User: The target is a bacterial ATP-dependent DNA ligase, or possibly one domain of it: MADTIDAVVMGYDVGQGKRASFGIGDFLIGVYESDLDSFVTVAKVGTGLTDQEWREMKLKCQMSNVKSKPENYNVKKEMNCDHWVGPKIVVEILADEITKSPMHTSGYALRFPRLVTFREKKPQDATTVQELLNMFKLQQESR

The starting design is a 66-residue minibinder: GEQIKKLEEAIKDIIDAAEETAKFVRVQLDAILENPKNKKKRLKKIKNYLLLFVKFAKEQLEEALQ

Predicted complex (target, then binder):
Amino acid sequence: MADTIDAVVMGYDVGQGKRASFGIGDFLIGVYESDLDSFVTVAKVGTGLTDQEWREMKLKCQMSNVKSKPENYNVKKEMNCDHWVGPKIVVEILADEITKSPMHTSGYALRFPRLVTFREKKPQDATTVQELLNMFKLQQESR
Amino acid sequence: GEQIKKLEEAIKDIIDAAEETAKFVRVQLDAILENPKNKKKRLKKIKNYLLLFVKFAKEQLEEALQ
């Protein structure tokens, strides 16, 4: 990717293995579909955070827990999370490239996604599906 | 020309999705080894993911070949 995206944290899975002490093994991120006022998925992120960033992510997710998947989250059943969070946490994500994906409702996945920083943004100001599509097209043109 | 470029793009997309699938399978298998209590549920997730990948690969090839 030539640039980063701003993604919304939608949910997380309970940790397995060595990072289980943080309570989060990975988290599901999405982009904004403005036409439907909904969120569509692009990645589950399980690496690419420092220990401090994982602790901050855990705290933010705990503050945003919801009882069930929000109705405006469009998520394939294979990407279901152990826990869902309201659309409040915005993260800047860098990845090596955008790929077409049958597993994500955005139609795209991120290769090797990693956290750059937490953003002070409203979830509706996150990267849109159209912006992600445009980034993918630019990526393909530069090949 | 144009047909070869479409085929190369389809092959790239299939390879990328295969890598995504392999990473998902690796995560599920590692989780089974760490805590086997949910083994059956995780194997079902792997199966469903593989089925989605196979369907995607067929669609990419059909689209590229017209």
């Amino acid at each position: 990717m030539a640039d980063t995206i701003d993604a919304v944290v939608m949910g997380y899975d309970v940790g397995q293995g060595k990072r289980a002490s943080f309570g989060i093994g990975d988290f599901l991120i999405g982009v904004y579909e403005s036409d439907l006022d909904s969120f569509v998925t692009v990645a589950k992120v399980g690496t690419g955070l420092t220990d401090q960033e994982w602790r901050e992510m855990k705290l933010k997710c705990q503050m945003s827990n919801v009882k069930s998947k929000p109705e405006n989250y469009n998520v394939k059943k294979e990407m279901n999370c152990d826990h869902w969070v309201g659309p409040k946490i915005v993260v800047e994500i860098l990845a090596d490239e955008i790929t077409k994906s049958p597993m994500h409702t955005s139609g795209y996945a991120l290769r090797f996604p990693r956290l750059v920083t937490f953003r002070e943004k409203k979830p509706q100001d996150a990267t849109t599906v159209q912006e992600l599509l445009n980034m993918f097209k630019l990526q393909q043109e530069s090949r | 020309g144009e047909q070869i470029k479409k085929l190369e793009e389809a092959i790239k997309d299939i390879i990328d999705a295969a890598e995504e699938t392999a990473k998902f399978v690796r995560v599920q298998l590692d989780a089974i080894l760490e805590n086997p209590k949910n083994k059956k549920k995780r194997l079902k997730k792997i199966k469903n993911y593989l089925l989605l990948f196979v369907k995607f690969a067929k669609e990419q090839l059909e689209e590229a070949l017209q």

Where do they meet?

Reply: Two binder helices face a site that includes target strand residues E97, T99, K100 and R111, and the target loops K76 to M79 and S101 to H104. Every structure and outcome here is computed, with no binding measurements involved.

User: What does D16Q+E20S+K23R+F53A do? Binder D16 lies against target T99 near E97, and binder E20 hydrogen-bonds to target S101 and contacts M103. Binder K23 and F53 only graze the target.

Reply: Computed binding goes down sharply, and the binder cannot be placed reliably. Losing the E20 hydrogen bond may contribute, but the four replacements cannot be separated.

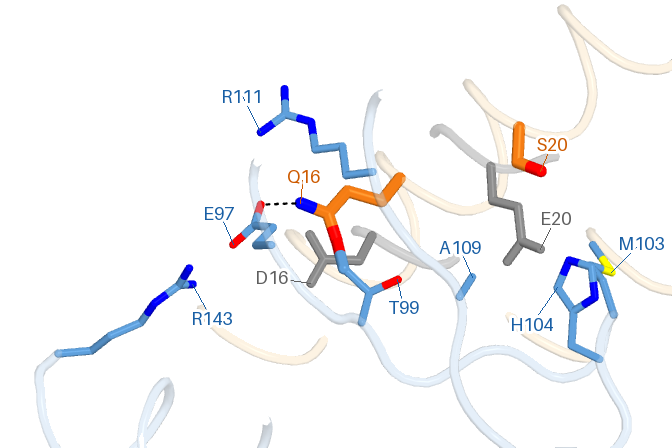
D16Q+E20S, with old side chains gray, new ones orange, and target residues including T99, M103 and R111 blue. Dashes in these pictures mark polar contacts in a single prediction; the text goes by what most predictions agree on, which may be fewer bonds.

User: And K12W+K23F+R42N+L52F? Binder K12 forms a salt bridge with target E97, and binder L52 meets target E78 and M103. The other two make marginal contact.

Reply: This variant scores far below the start. Its placement is uncertain, so the lost charge pair and added aromatic bulk are only possible causes.

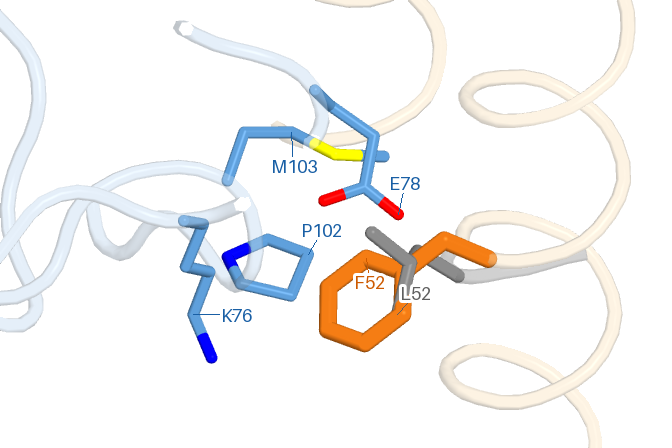
L52F beside target K76, E78, P102 and M103.

User: What about K23I+Y49M? Binder K23 skims target F112, while Y49, on helix 2, rests against target M79 and M103.

Reply: Predicted affinity rises, making this the current lead. M49 contacts target E78 and M103, while I23 has no lasting partner. Binder F24 gains contact with target M103 as binder L52 loses it, and binder N48 gains a hydrogen bond to target E78. Flexible methionine may let the loops fit better, though either replacement could be responsible.

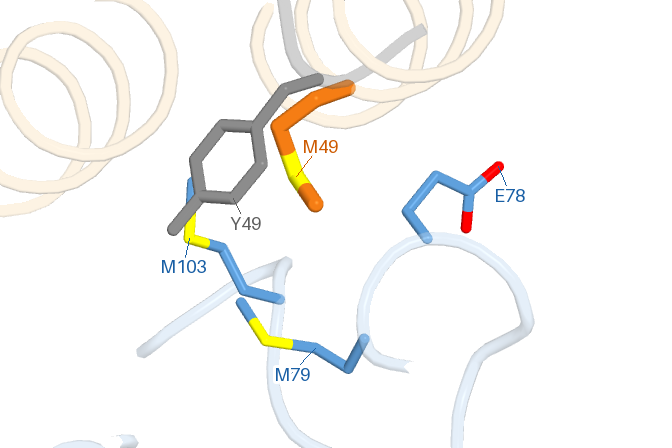
Y49M with target E78, M79 and M103.

User: How does E19W+T21W+F24R+L52R fare? Binder E19 pairs with target R111, T21 touches target M103, F24 lies against target E78, M79 and M103, and L52 makes little contact.

Reply: It scores level with the current lead and is not kept. R24 and R52 form salt bridges with target D26 and E78 respectively, but also approach the positive target K44 and K76. W19 trades its salt bridge for contact with target F112, W21 still meets target M103, and binder N48 loses its hydrogen bond. Gains and costs plausibly cancel.

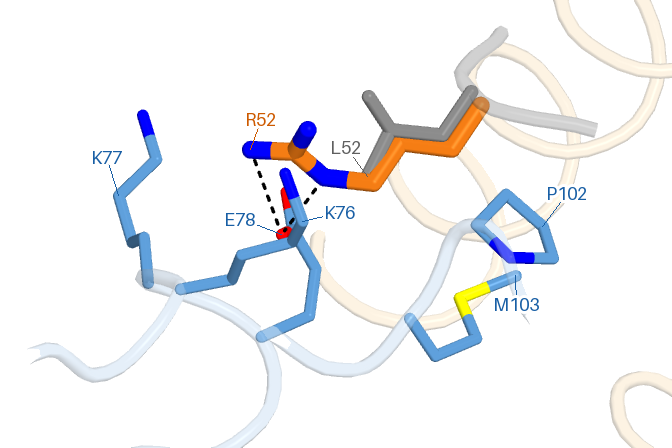
L52R near target K76, E78 and M103.

User: What happens with A17E+E20T? On helix 1, A17 sits against target P102, and E20 bonds to target S101.

Reply: Predicted affinity falls steeply, and no dependable arrangement emerges. Glutamate may be too large for the space by the proline, and threonine may not reach the serine.

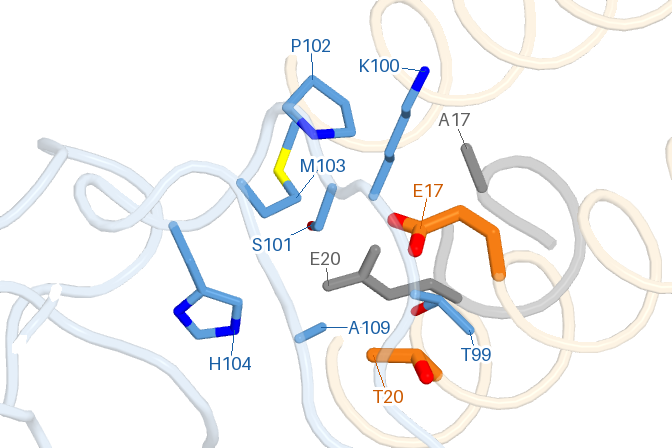
A17E+E20T with target S101, P102 and M103.

User: And D16N+E19D+E20D+F24I? In the current lead, D16 and E19 both pair with target R111, while E20 and F24 both touch target M103.

Reply: It comes out far behind in the prediction. N16 hydrogen-bonds to target R111, D19 keeps its salt bridge, and I24 meets target K44 and M79, but D20 hardly reaches target S101. Despite new contacts elsewhere, the salt bridge from binder D13 to target K100 and the contact of binder A17 with target P102 disappear. This suggests that position 20 needs length as well as charge, though it is not changed alone.

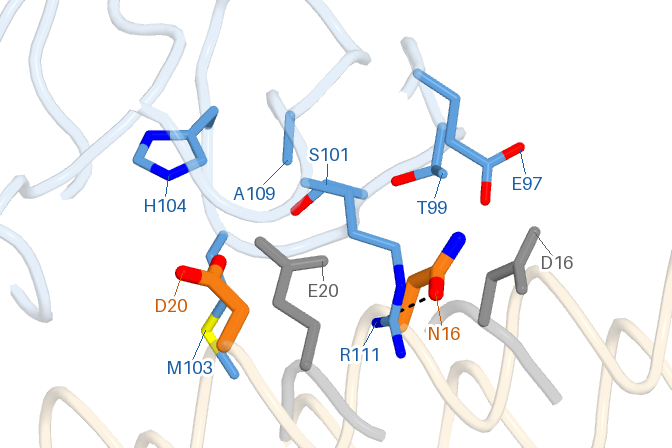
E20D+D16N with target T99, S101, M103 and R111.

User: What of D16Q+E20K, replacing the acids that engage target R111 and S101?

Reply: The pair is expected to reduce affinity greatly. Q16 hydrogen-bonds to target E97 and K20 to the backbone of target L110, but the original links go, along with binder D13's salt bridge. The new bonds apparently cannot make up for that network.

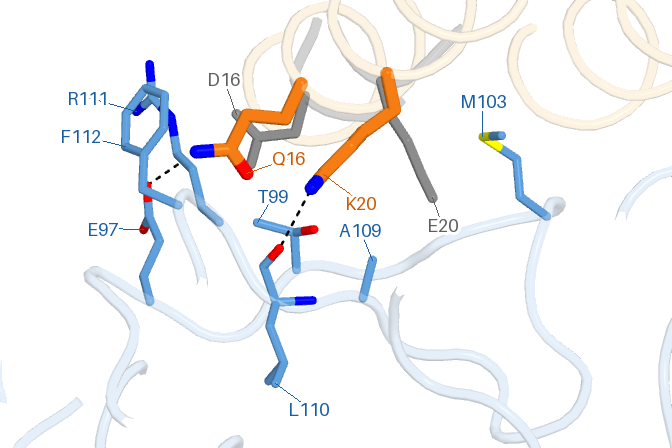
E20K+D16Q near target E97, M103 and L110.

User: How about E20R+K45R? Binder E20 bonds to target S101, and binder K45 just brushes the loop around target E78.

Reply: Computed binding drops a long way, leaving no trustworthy binding geometry. Reversing the charge at position 20 seems a likelier cause than the conservative change at 45.

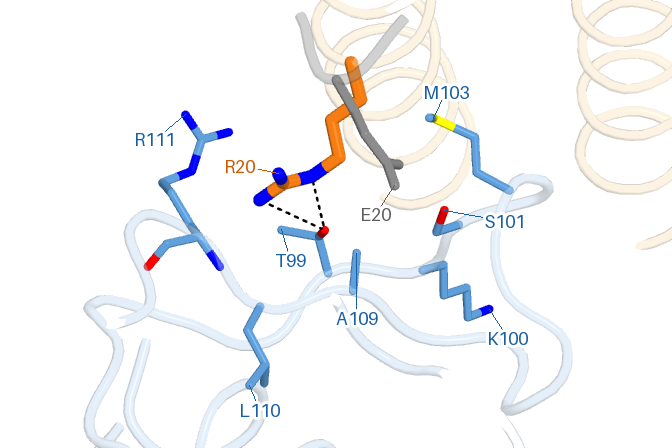
E20R with target S101, M103 and R111.

User: And E19Y+E34Q? Binder E19 has its salt bridge to target R111, and binder E34 touches target Q16.

Reply: Predicted affinity is about unchanged, so the current lead stays. Y19 lies against target R111 and F112, and Q34 retains the old contact. Either the salt bridge is dispensable or the ring's contacts compensate.

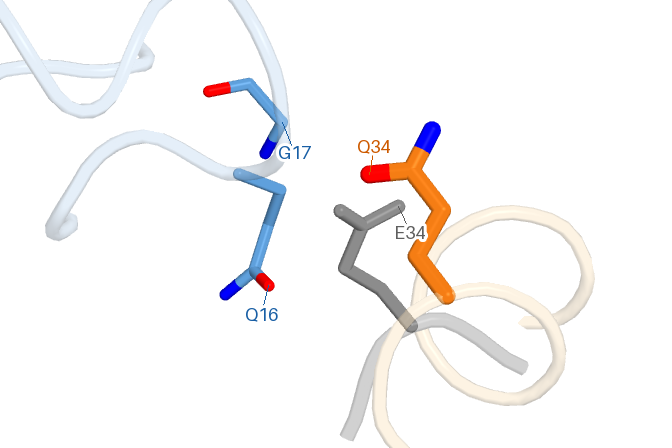
E34Q beside target Q16 and G17.

User: What does F24Y+Q28E+E34A+L52M do? Binder F24 contacts target E78, M79 and M103, and E34 meets target Q16. Binder L52 is peripheral, and Q28 has no regular partner.

Reply: Computed binding goes up, and this variant becomes the current lead. Y24 stays against target M79 and M103 and adds hydrogen bonds to target H104 and the K44 backbone. M52 reaches target K76, E78 and M103, and binder K45 bonds to the backbone of target E78. E28 and A34 make little or no contact. The tyrosine hydroxyl and methionine's reach are plausible contributors, but neither is isolated.

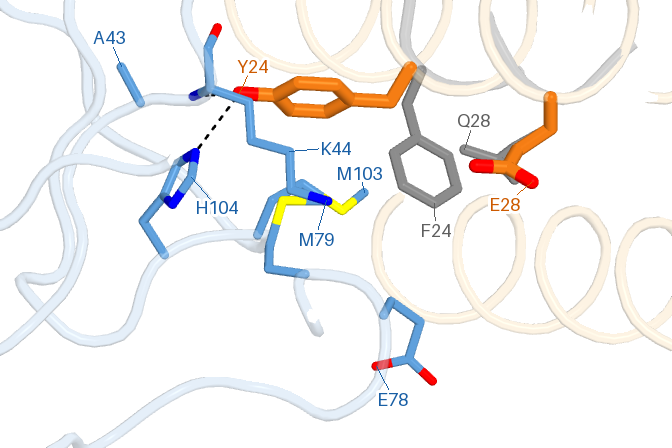
F24Y+Q28E with target K44, M79, M103 and H104.

User: How does E19N+K45R compare? Binder E19 pairs with target R111, and K45 now bonds to the target backbone at E78.

Reply: The prediction is roughly a tie, and neither replacement is carried forward. N19 loses steady contact, while R45 touches target E78 without the hydrogen bond. Neither original bond appears essential.

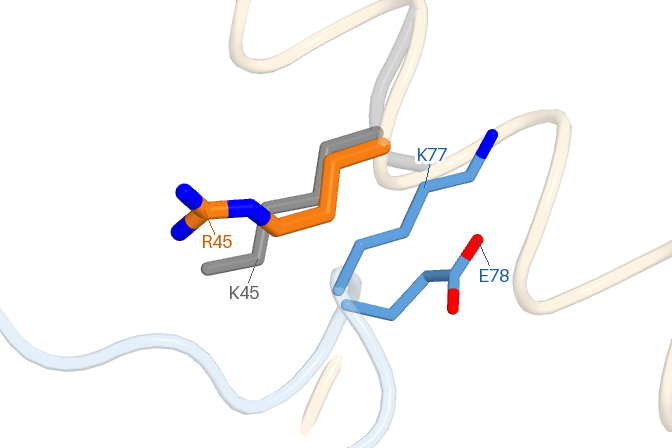
K45R beside target K77 and E78.

User: And M49Y+F56M? On helix 2, M49 contacts target E78 and M103, and F56 rests on target K100 and P102.

Reply: It scores far below the current lead, with no reliable placement. Restoring tyrosine may crowd the loops, or methionine may poorly replace a flat ring against proline.

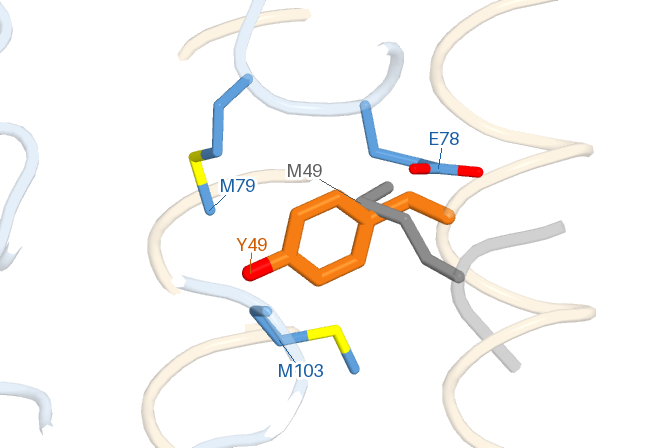
M49Y with target E78, M79 and M103.

User: What about D13E+F56L? Both original binder residues touch target K100, D13 through a salt bridge.

Reply: Predicted affinity falls sharply. E13 keeps the salt bridge, while L56 keeps target P102 but loses K100. Binder D16's bridge to target R111 and binder Y24's bond to target K44 also go. A longer acid or a smaller hydrophobic group may shift the whole interface.

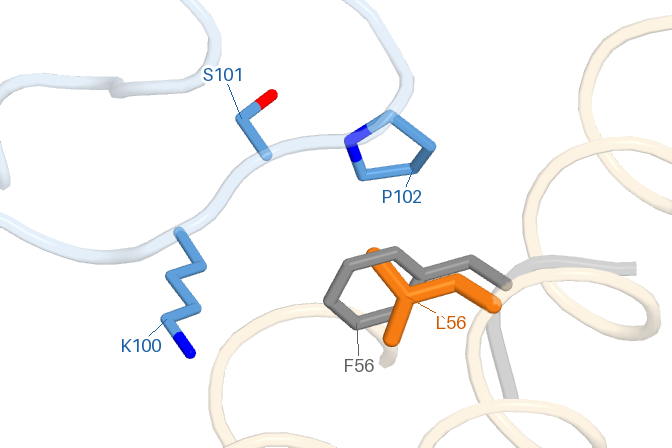
F56L with target K100, S101 and P102.

User: What follows from E20I+T21M? Both binder positions contact target M103, and E20 also bonds to target S101.

Reply: This variant comes out far behind in the prediction. The binder sits differently, with I20 against target R55, K58 and L59, and M21 against target L59. Removing the polar anchor probably disfavors the original site.

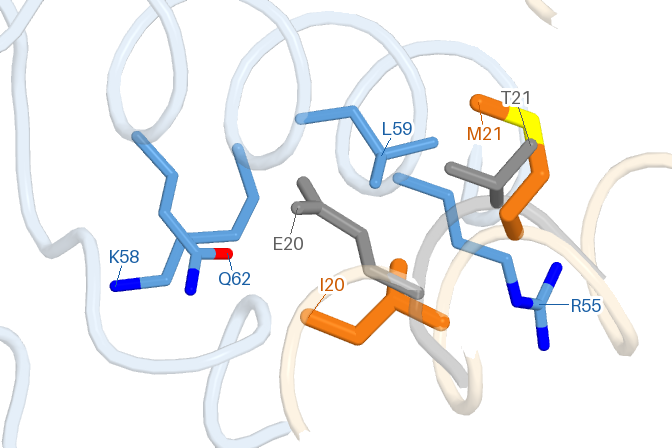
E20I+T21M near target R55, K58 and L59, with the old binder laid onto the new pose.

User: And D13L+Y24F+N48D+F56R? Binder D13 and F56 contact target K100, Y24 bonds to target K44 and H104, and N48 bonds to target E78.

Reply: Computed binding goes down heavily, and the complex is too uncertain to read contacts from. The replacements remove an acid and a hydroxyl that made bonds, and could put like charges beside target E78 and K100. Any of these may matter.

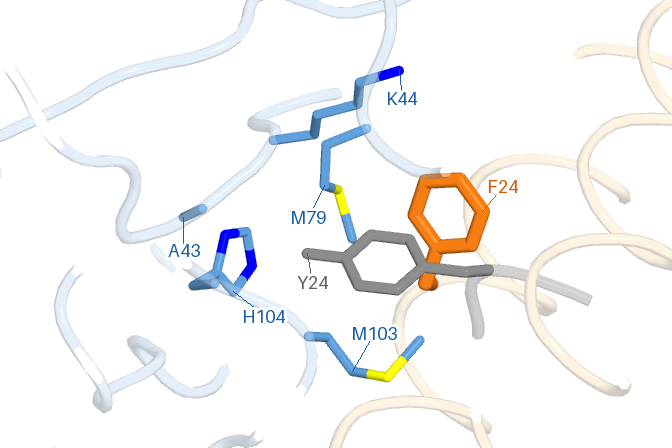
Y24F with target K44, M79, M103 and H104.

User: How about D13K+E19R? These binder acids pair with target K100 and R111 respectively.

Reply: The combination is expected to reduce affinity severely. The binder adopts another pose, where K13 only grazes target Q62 and R19 has no stable partner. Repulsion from the two positive target residues is a likely reason.

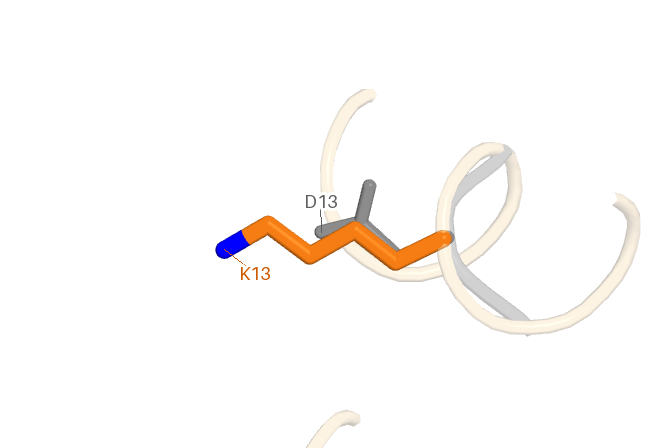
D13K, with the old binder laid onto the new pose and no target residue close enough to draw.

User: Which design is best overall?

Reply: The one carrying K23I+F24Y+Q28E+E34A+Y49M+L52M, which scores far above the start and has a confidently predicted interface: GEQIKKLEEAIKDIIDAAEETAIYVRVELDAILANPKNKKKRLKKIKNMLLMFVKFAKEQLEEALQ

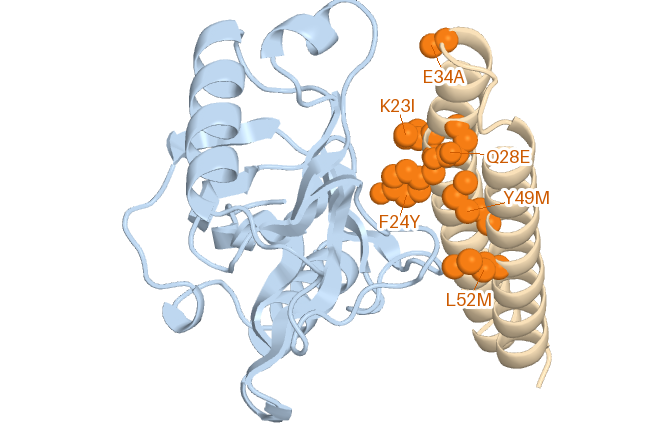
The final complex, with the target pale blue, the binder pale orange, and side chains that differ from the start as orange spheres.

User: What does this target want from a binder?

Reply: The predictions favor an acidic face on helix 1, with D13 against target K100, D16 against target R111, and E20 long enough to reach target S101. Nearby, binder K12 pairs with target E97, and small A17 fits against target P102.

Around the target loops, they favor hydrophobic groups edged with hydrogen bonds: tyrosine at binder position 24 against target M79 and M103, methionines at 49 and 52 against target E78 and M103, N48 bonding to target E78, and phenylalanine at 56 over target K100 and P102. Binder positions 19, 34 and 45 appear more tolerant.

They argue against replacing binder E20, D13, D16 or F56, even conservatively, and against positive charge at 13 or 20. Every variant making such a change falls far behind in predicted affinity, although each includes other replacements, so the individual roles remain inferences.